Student: What is the target?

Tutor: Glutathione peroxidase from the Komodo dragon, Varanus komodoensis, possibly just one domain of it. The binder is a nanobody.

Student: Here is the target sequence: MMRVVQKEDDFYSFKVVNIRGKLVSLDKYRGSVSLVVNVASECGYTDSHYKALQKLQRELGPYHFNVLAFPCNQFDQQEPNTNKEIETFARKTYQVTFPMFSKVAVKGTGAHPAFKYLTGENTVGTSAIQLRCN

And the starting nanobody: QVQLVESGGGLVQAGGSLRLSCAASGFTSSIFATYWYRQAPGKEREWVAAINSRVDYTRYADSVKGRFTISRDNAKNTVYLQMNSLKPEDTAVYYCNVKALGRGGRTLRYWGQGTQVTVSA

Folding the sequences together gives this model.
């Protein structure tokens, strides 16, 4: 008699769509520290956040660290652009080198399931921390 | 006293140009974004253009791209909308809308009273 053992899911167990529209696995970031950020182009903190995030990526990237940027429009509708426009703005204005993903819902019924492992609760062996624009 | 005053509207023939101004005064909060909206008679208010106060960022509705340019003068707390190649379909009341940072990072929103733009055929 054999039972299927359910593996405990975490943020890295999921696949997401990157900002260029390709499905990618988050598993490749497992074992590194991830700063998961919900970025927005029309937020009061846009400039300070992008500058600080790029500095962190430059300085910490060699040490198993990644900024993982997920644009989100659910915080005061501050990211109305298409994914192409978002990427263009970030890369041209701030010379972003960290991974960017397709715009995503992170709360409510349409939320990407990976984000429920980041909200409100400490997780064992935490290697991902979520930062939101507001 | 917080005020947003739009000006520069008027009557112009198709193909002509107008420059709208949105002058902000009395703000104790940090303005971070300014928007132009418009409302034609019998229609819902629609977004036209956006500009960030601190970074080189502008955004336009498809219907106005290439014809309208939004810009700012931070020393005067004023945002402009240069409208070129005007069409009768651009006829509307144009509204300025401002977002500012409030206490605790809350977004405060303010609207002006509008300026009429009329484009004759």
């Amino acid at each position: 008699m054999m039972r299927v053992v359910q593996k405990e899911d975490d943020f890295y167990s999921f696949k997401v769509v990157n900002i260029r529209g390709k499905l990618v696995s988050l598993d490749k970031y497992r074992g590194s520290v991830s700063l998961v950020v919900n970025v927005a182009s029309e937020c009061g903190y846009t400039d300070s956040h992008y500058k600080a995030l790029q500095k962190l990526q430059r300085e910490l990237g060699p040490y198993h660290f990644n900024v993982l940027a997920f644009p989100c429009n659910q915080f005061d509708q501050q990211e109305p652009n298409t994914n192409k426009e978002i990427e263009t703005f970030a890369r041209k204005t701030y010379q972003v080198t960290f991974p960017m993903f397709s715009k995503v819902a992170v709360k409510g019924t349409g939320a990407h399931p990976a984000f429920k492992y980041l909200t409100g609760e400490n997780t064992v062996g935490t290697s991902a921390i979520q930062l939101r624009c507001n | 006293q917080v005020q947003l005053v739009e000006s520069g509207g008027g009557l112009v023939q198709a193909g002509g140009s107008l420059r709208l101004s949105c002058a902000a005064s009395g703000f104790t909060s940090s303005i971070f974004a300014t928007y132009w909206y418009r409302q034609a008679p019998g229609k819902e208010r629609e977004w036209v253009a956006a500009i960030n106060s601190r970074v080189d960022y502008t955004r336009y509705a498809d219907s106005v791209k290439g014809r309208f340019t939004i810009s700012r003068d931070n020393a005067k707390n004023t945002v402009y909308l240069q409208m070129n190649s005007l069409k009768p379909e651009d006829t509307a009341v144009y509204y300025c809308n401002v977002k500012a940072l409030g206490r605790g990072g809350r977004t405060l929103r303010y609207w002006g009273q509008g300026t009429q733009v009329t484009v004759s055929a």

Where is the site?

Tutor: Mainly on the target's loops, around Ser41 to Tyr45 and Asp76 to Asn81, with helical residues such as Asp47 and Phe89 alongside. Numbering is sequential along each chain, with no antibody scheme. All structures and binding effects here are computed predictions, not experimental findings.

Student: The binder's Leu101, in CDR3, packs against the target's Gly44 and Tyr45. How does L101Y fare against the parent, our best design so far?

Tutor: It is predicted to fare worse, with no reliable binding pose. A tyrosine ring may be too bulky against this loop.

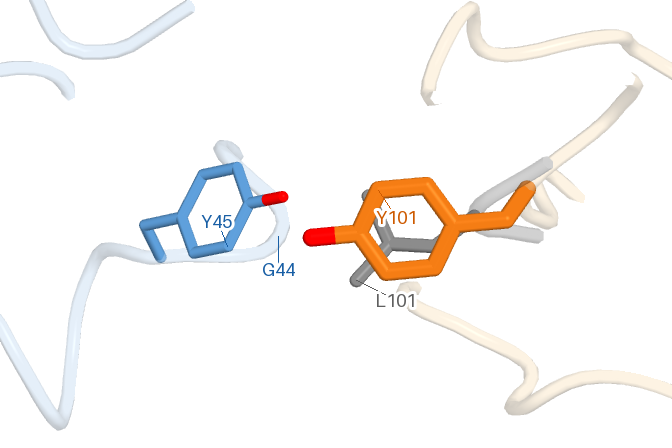
L101Y overlaid on the parent's pose near Gly44 and Tyr45, with the old side chain gray, the new one orange and target residues blue. In every panel, a dashed line is a polar contact in that particular model; a bond that most other predictions lack is treated as absent in the text.

Student: Thr107, also in CDR3, hydrogen-bonds to the target's Asp76 and Gln78. How would you categorise T107K?

Tutor: As affinity-reducing in the model, and its placement is uncertain. Lysine might seem suited to an aspartate, but in this parent it may not replace threonine's short-range bonds.

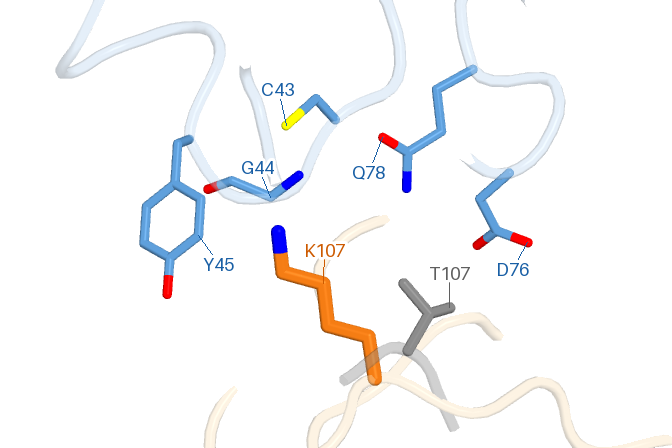
T107K overlaid near the target's Asp76 and Gln78.

Student: Is L101D, at the leucine touching the target's Gly44 and Tyr45, bad news for binding?

Tutor: Yes, the prediction is worse, without a dependable pose. Aspartate probably puts a charge where nonpolar packing is needed.

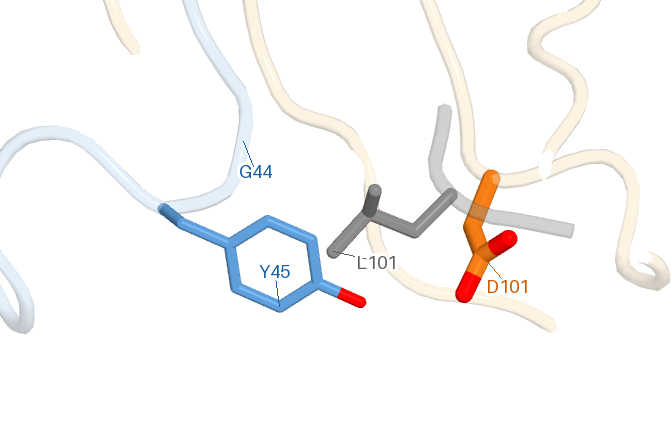
L101D overlaid near the target's Gly44 and Tyr45.

Student: Tyr57, in CDR2, packs against the target's Ser41, Glu42 and Phe89 and hydrogen-bonds to Glu42 and Asn81. How does Y57V affect the favourability of binding?

Tutor: Predicted favourability goes down, and the docking becomes uncertain. Valine has neither the ring nor the hydroxyl, so it likely sacrifices both packing and hydrogen bonding.

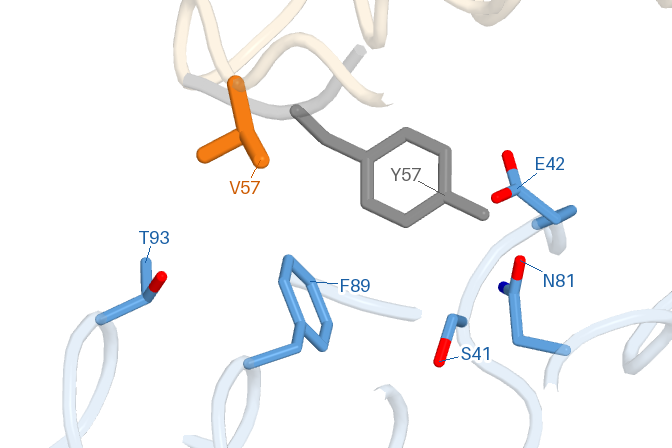
Y57V beside the target's Ser41, Glu42, Asn81 and Phe89.

Student: F32H/Y57K/G105M changes that tyrosine, CDR1's Phe32, which lies against the target's Glu42, Cys43 and Gly44, and CDR3's Gly105, which grazes its Tyr45. Does it help or harm?

Tutor: It harms predicted binding, leaving no trustworthy pose. Losing Tyr57 could be enough, but the mutations can't be separated.

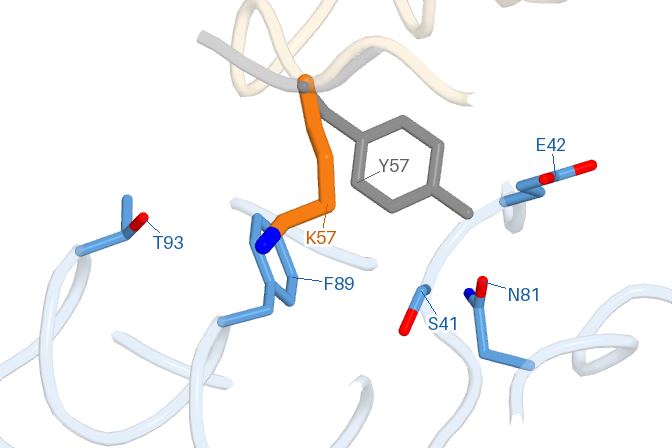
Y57K overlaid near the target's Glu42, Asn81 and Phe89.

Student: Tyr35, in CDR1, touches and hydrogen-bonds to the target's Glu42, while Thr107 bonds to its Asp76 and Gln78. How does Y35W/T107S fare?

Tutor: Worse in the model, with its position unresolved. Serine keeps a hydroxyl, whereas tryptophan loses one and adds bulk, so I suspect Y35W, though either could contribute.

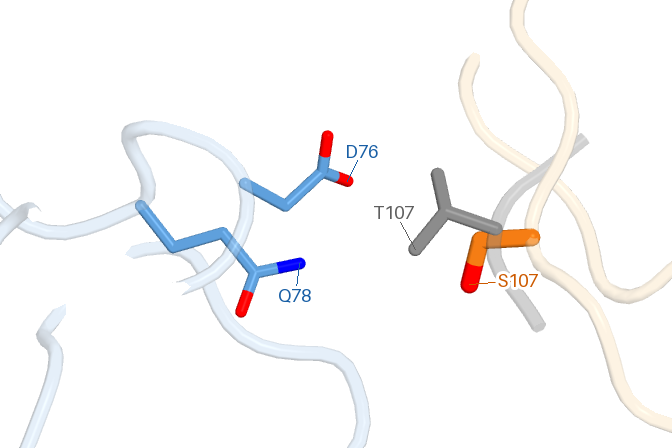
T107S overlaid near the target's Asp76 and Gln78.

Student: Categorise N52S/L101F/R109Y. CDR2's Asn52 brushes the target's Ser41, Leu101 meets its Gly44 and Tyr45, and CDR3's Arg109 forms a salt bridge with its Asp76.

Tutor: Affinity-reducing, by prediction, and no clear pose emerges. Another ring at 101 and the removal of a positive charge are both plausible causes.

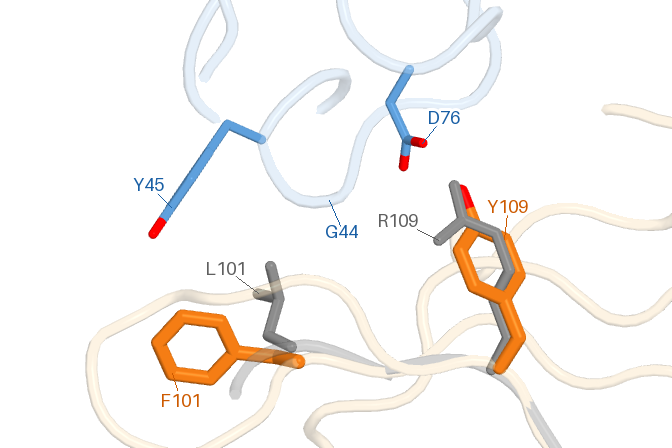
L101F and R109Y overlaid near the target's Gly44, Tyr45 and Asp76.

Student: Arg59, in CDR2, makes a salt bridge with the target's Glu42 and rests against its Pro80. Is R59I/L101D, which also changes the leucine by Tyr45, bad news?

Tutor: Yes, it is predicted to bind worse and isn't reliably placed. Isoleucine can't make a salt bridge, but L101D already does worse alone, so this says little about Arg59.

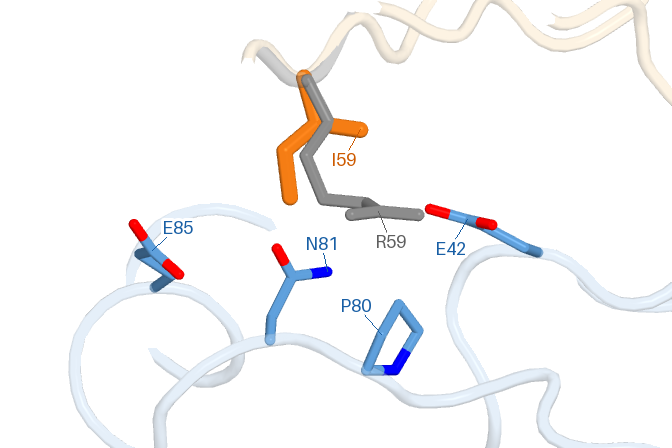
R59I overlaid near the target's Glu42 and Pro80.

Student: Phe32 covers the target's Glu42 to Gly44. What does F32M do to the favourability of binding?

Tutor: The model has it going down, with no settled pose. Methionine is hydrophobic too, so a flat, rigid ring may be what suits this stretch.

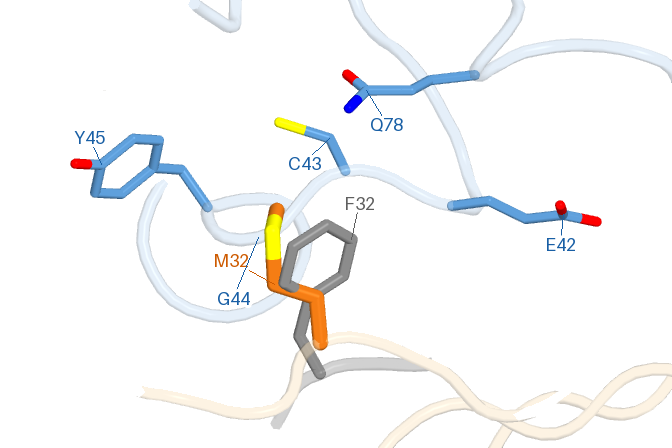
F32M overlaid near the target's Glu42, Cys43 and Gly44.

Student: Tyr35 and Arg59 both engage the target's Glu42. Tell me plainly whether Y35F/R59P helps or harms.

Tutor: It is expected to harm, and the pose is doubtful. The hydroxyl and the positive charge facing that glutamate go together, and proline may also strain the backbone.

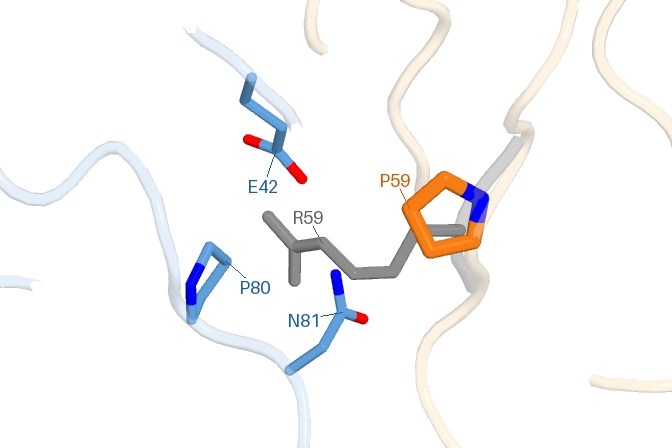
R59P overlaid near the target's Glu42 and Pro80.

Student: Tyr57 and Arg59 also share the target's Glu42. How does Y57E/R59I fare?

Tutor: Worse, the model says, without a convincing placement. An acid arrives beside the target's glutamate just as a positive charge leaves, which probably causes repulsion.

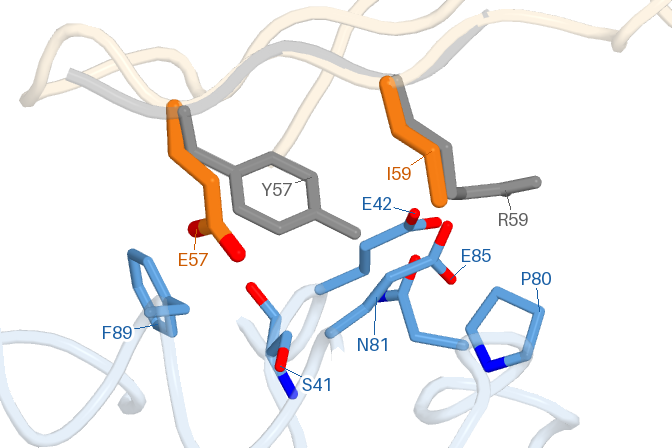
Y57E and R59I overlaid near the target's Glu42, Pro80, Asn81 and Phe89.

Student: Asp56, in CDR2, only skims the target's Phe89 and Thr93, and Thr107 bonds to its Asp76 and Gln78. Which category fits D56P/T107N?

Tutor: Predicted affinity-enhancing, so this mutant becomes the parent. Asn107 keeps those hydrogen bonds, while Pro56 makes no lasting contact. The salt bridge to the target's Asp76 passes from the binder's Arg109 to its Lys99. Proline might stiffen CDR2, or the amide might fit better, but neither mutation is isolated.

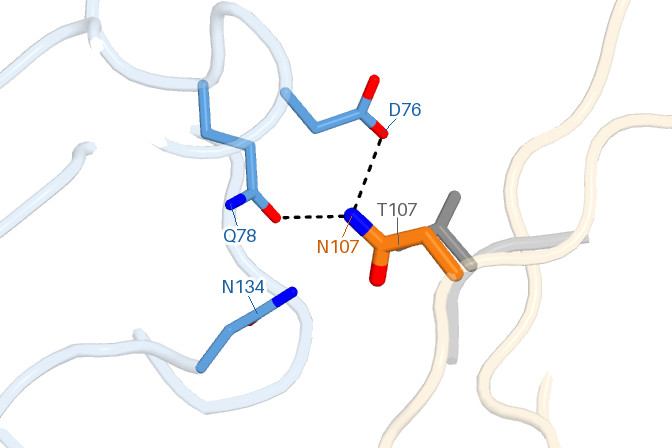
T107N beside the target's Asp76 and Gln78.

Student: In this new parent, Leu101 still meets the target's Gly44 and Tyr45. Is L101Y bad news here?

Tutor: Yes, predicted binding is far worse, with no credible pose. The result in both backgrounds suggests that this spot prefers a compact, nonpolar side chain.

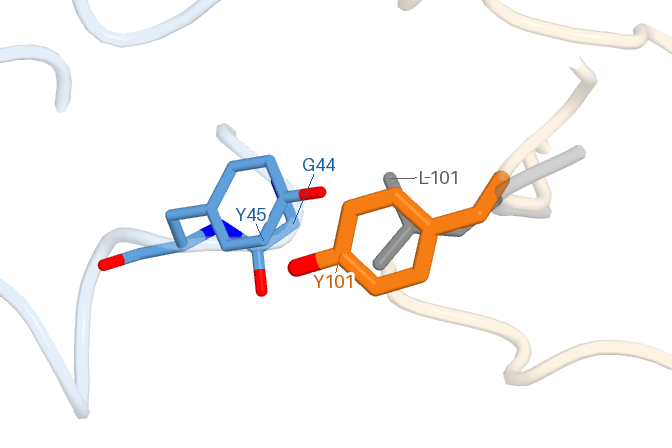
L101Y overlaid near the target's Gly44 and Tyr45.

Student: Asn107 hydrogen-bonds to the target's Asp76 and Gln78. How does N107K affect the favourability of binding?

Tutor: It drops sharply in the prediction, and the docking is unreliable. As with T107K, the longer side chain may be unable to reproduce those bonds in this setting.

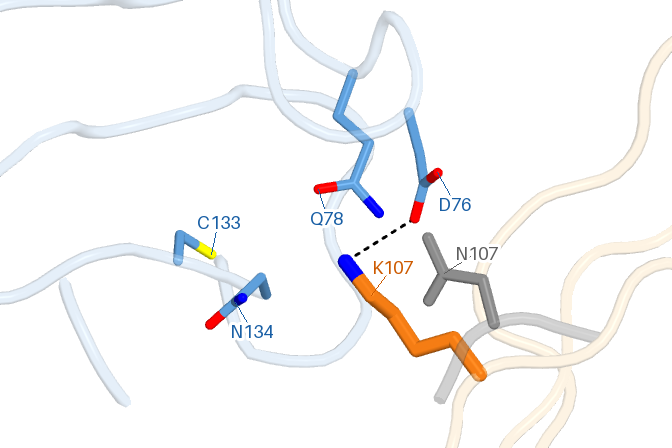
N107K beside the target's Asp76, Gln78 and Asn134.

Student: Does Y57S/N107S help or harm? It replaces the tyrosine spanning the target's Glu42, Asn81 and Phe89, and the asparagine bonded to its Asp76 and Gln78.

Tutor: It greatly harms modelled binding, and no firm pose remains. Serine's hydroxyl probably can't reach where tyrosine's does, though N107S may share the blame.

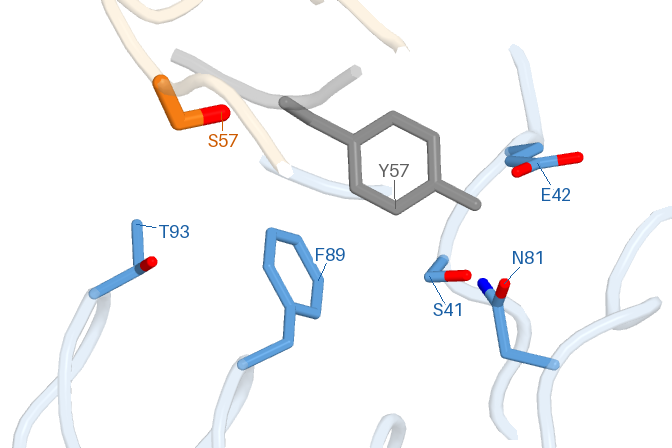
Y57S beside the target's Glu42, Asn81 and Phe89.

Student: Asn52 makes only glancing contact with the target's Ser41. How does N52A fare?

Tutor: It is predicted to fare better and is carried forward. Ala52 has no consistent target contact, so contacts don't explain the gain. Perhaps it removes a polar group with no good partner.

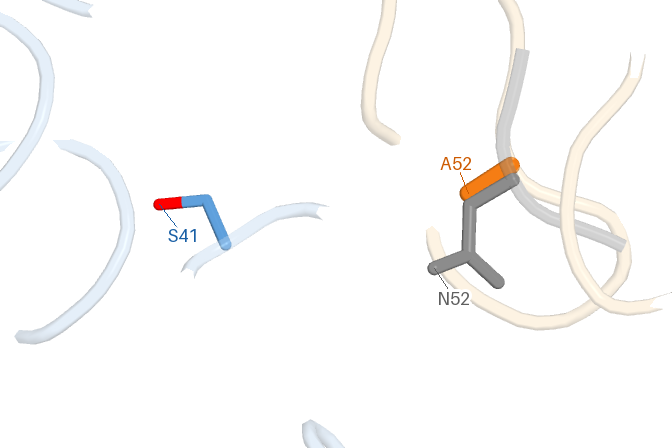
N52A beside the target's Ser41.

Student: Categorise A33M/V55A/N107K. CDR1's Ala33 has no regular target contact, CDR2's Val55 now packs against the target's Asp47 and Phe89, and Asn107 bonds to its Asp76 and Gln78.

Tutor: Strongly affinity-enhancing in the model, making it the new parent. Met33 now packs against the target's Glu42, and Ala55 keeps Phe89 but leaves Asp47. Lys107 hydrogen-bonds to Gln78 and lies against Asn134, without bonding to Asp76. Since N107K alone does far worse in an earlier parent, the other changes, including N52A, may let lysine fit or may outweigh its cost. No single mutation can take the credit.

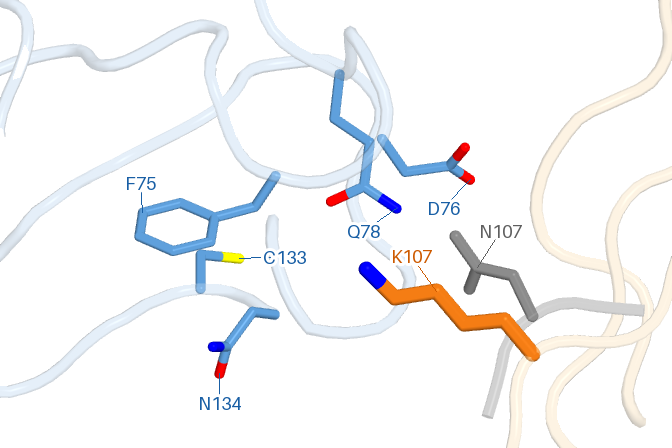
N107K beside the target's Asp76, Gln78 and Asn134.

Student: Tyr35 and Tyr57 both hydrogen-bond to the target's Glu42, and Tyr57 also reaches its Ser41, Asn81 and Phe89. Is Y35A/Y57D bad news?

Tutor: Yes, it is predicted to be far worse, with no secure pose. Both rings and their hydroxyls disappear, and aspartate likely repels the glutamate.

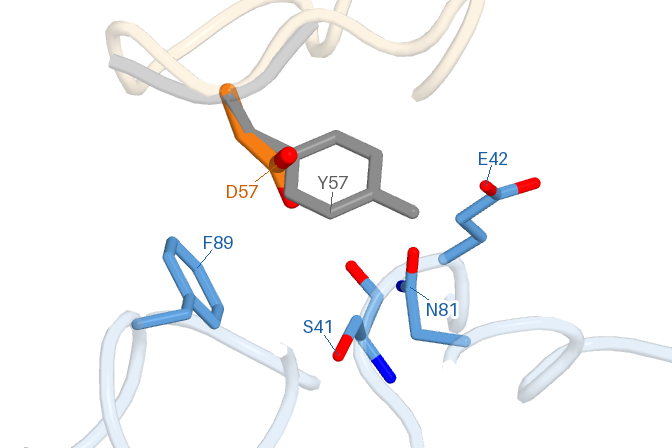
Y57D overlaid near the target's Ser41, Glu42, Asn81 and Phe89.

Student: Which design comes out best overall?

Tutor: The one carrying A33M/N52A/V55A/D56P/T107K. It is predicted to bind far better than the start, with a confidently modelled interface in which Pro56 now rests against the target's Thr93.

Its sequence is: QVQLVESGGGLVQAGGSLRLSCAASGFTSSIFMTYWYRQAPGKEREWVAAIASRAPYTRYADSVKGRFTISRDNAKNTVYLQMNSLKPEDTAVYYCNVKALGRGGRKLRYWGQGTQVTVSA

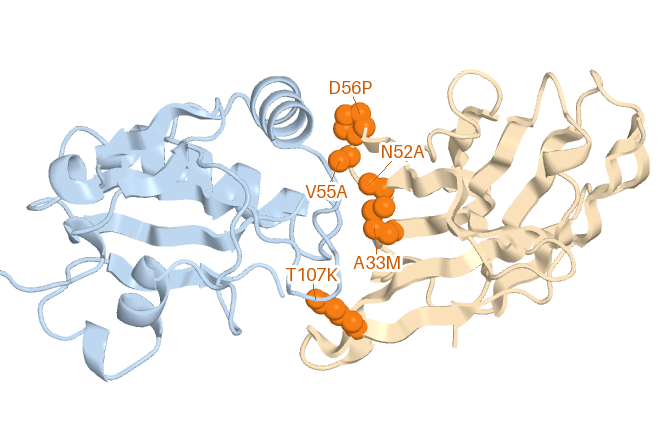
The final complex, with the target pale blue, the binder pale orange and side chains that differ from the start as orange spheres.

Student: So what does this target want from a binder?

Tutor: The predictions favor surrounding the target's Glu42, with hydrogen bonds from the binder's Tyr35 and Tyr57, a salt bridge from Arg59 and packing from Met33. Tyr57 also ties in the target's Asn81 and Phe89, and every mutant replacing it does worse. The evidence for positions 33, 35 and 59 comes only from combined mutations.

Along the target's Cys43 to Tyr45, they favor a flat aromatic ring at binder position 32 and leucine at 101. The target's Asp76 pairs with a positive residue, Lys99 in the best design, and its Gln78 with a hydrogen-bonding side chain at 107, where lysine appears favorable only alongside other changes. Alanine at 52 and 55 and proline at 56 fit at the CDR2 edge.

They argue against acids near the target's Glu42, stripping away that glutamate's partners, and putting a ring or a negative charge at binder position 101.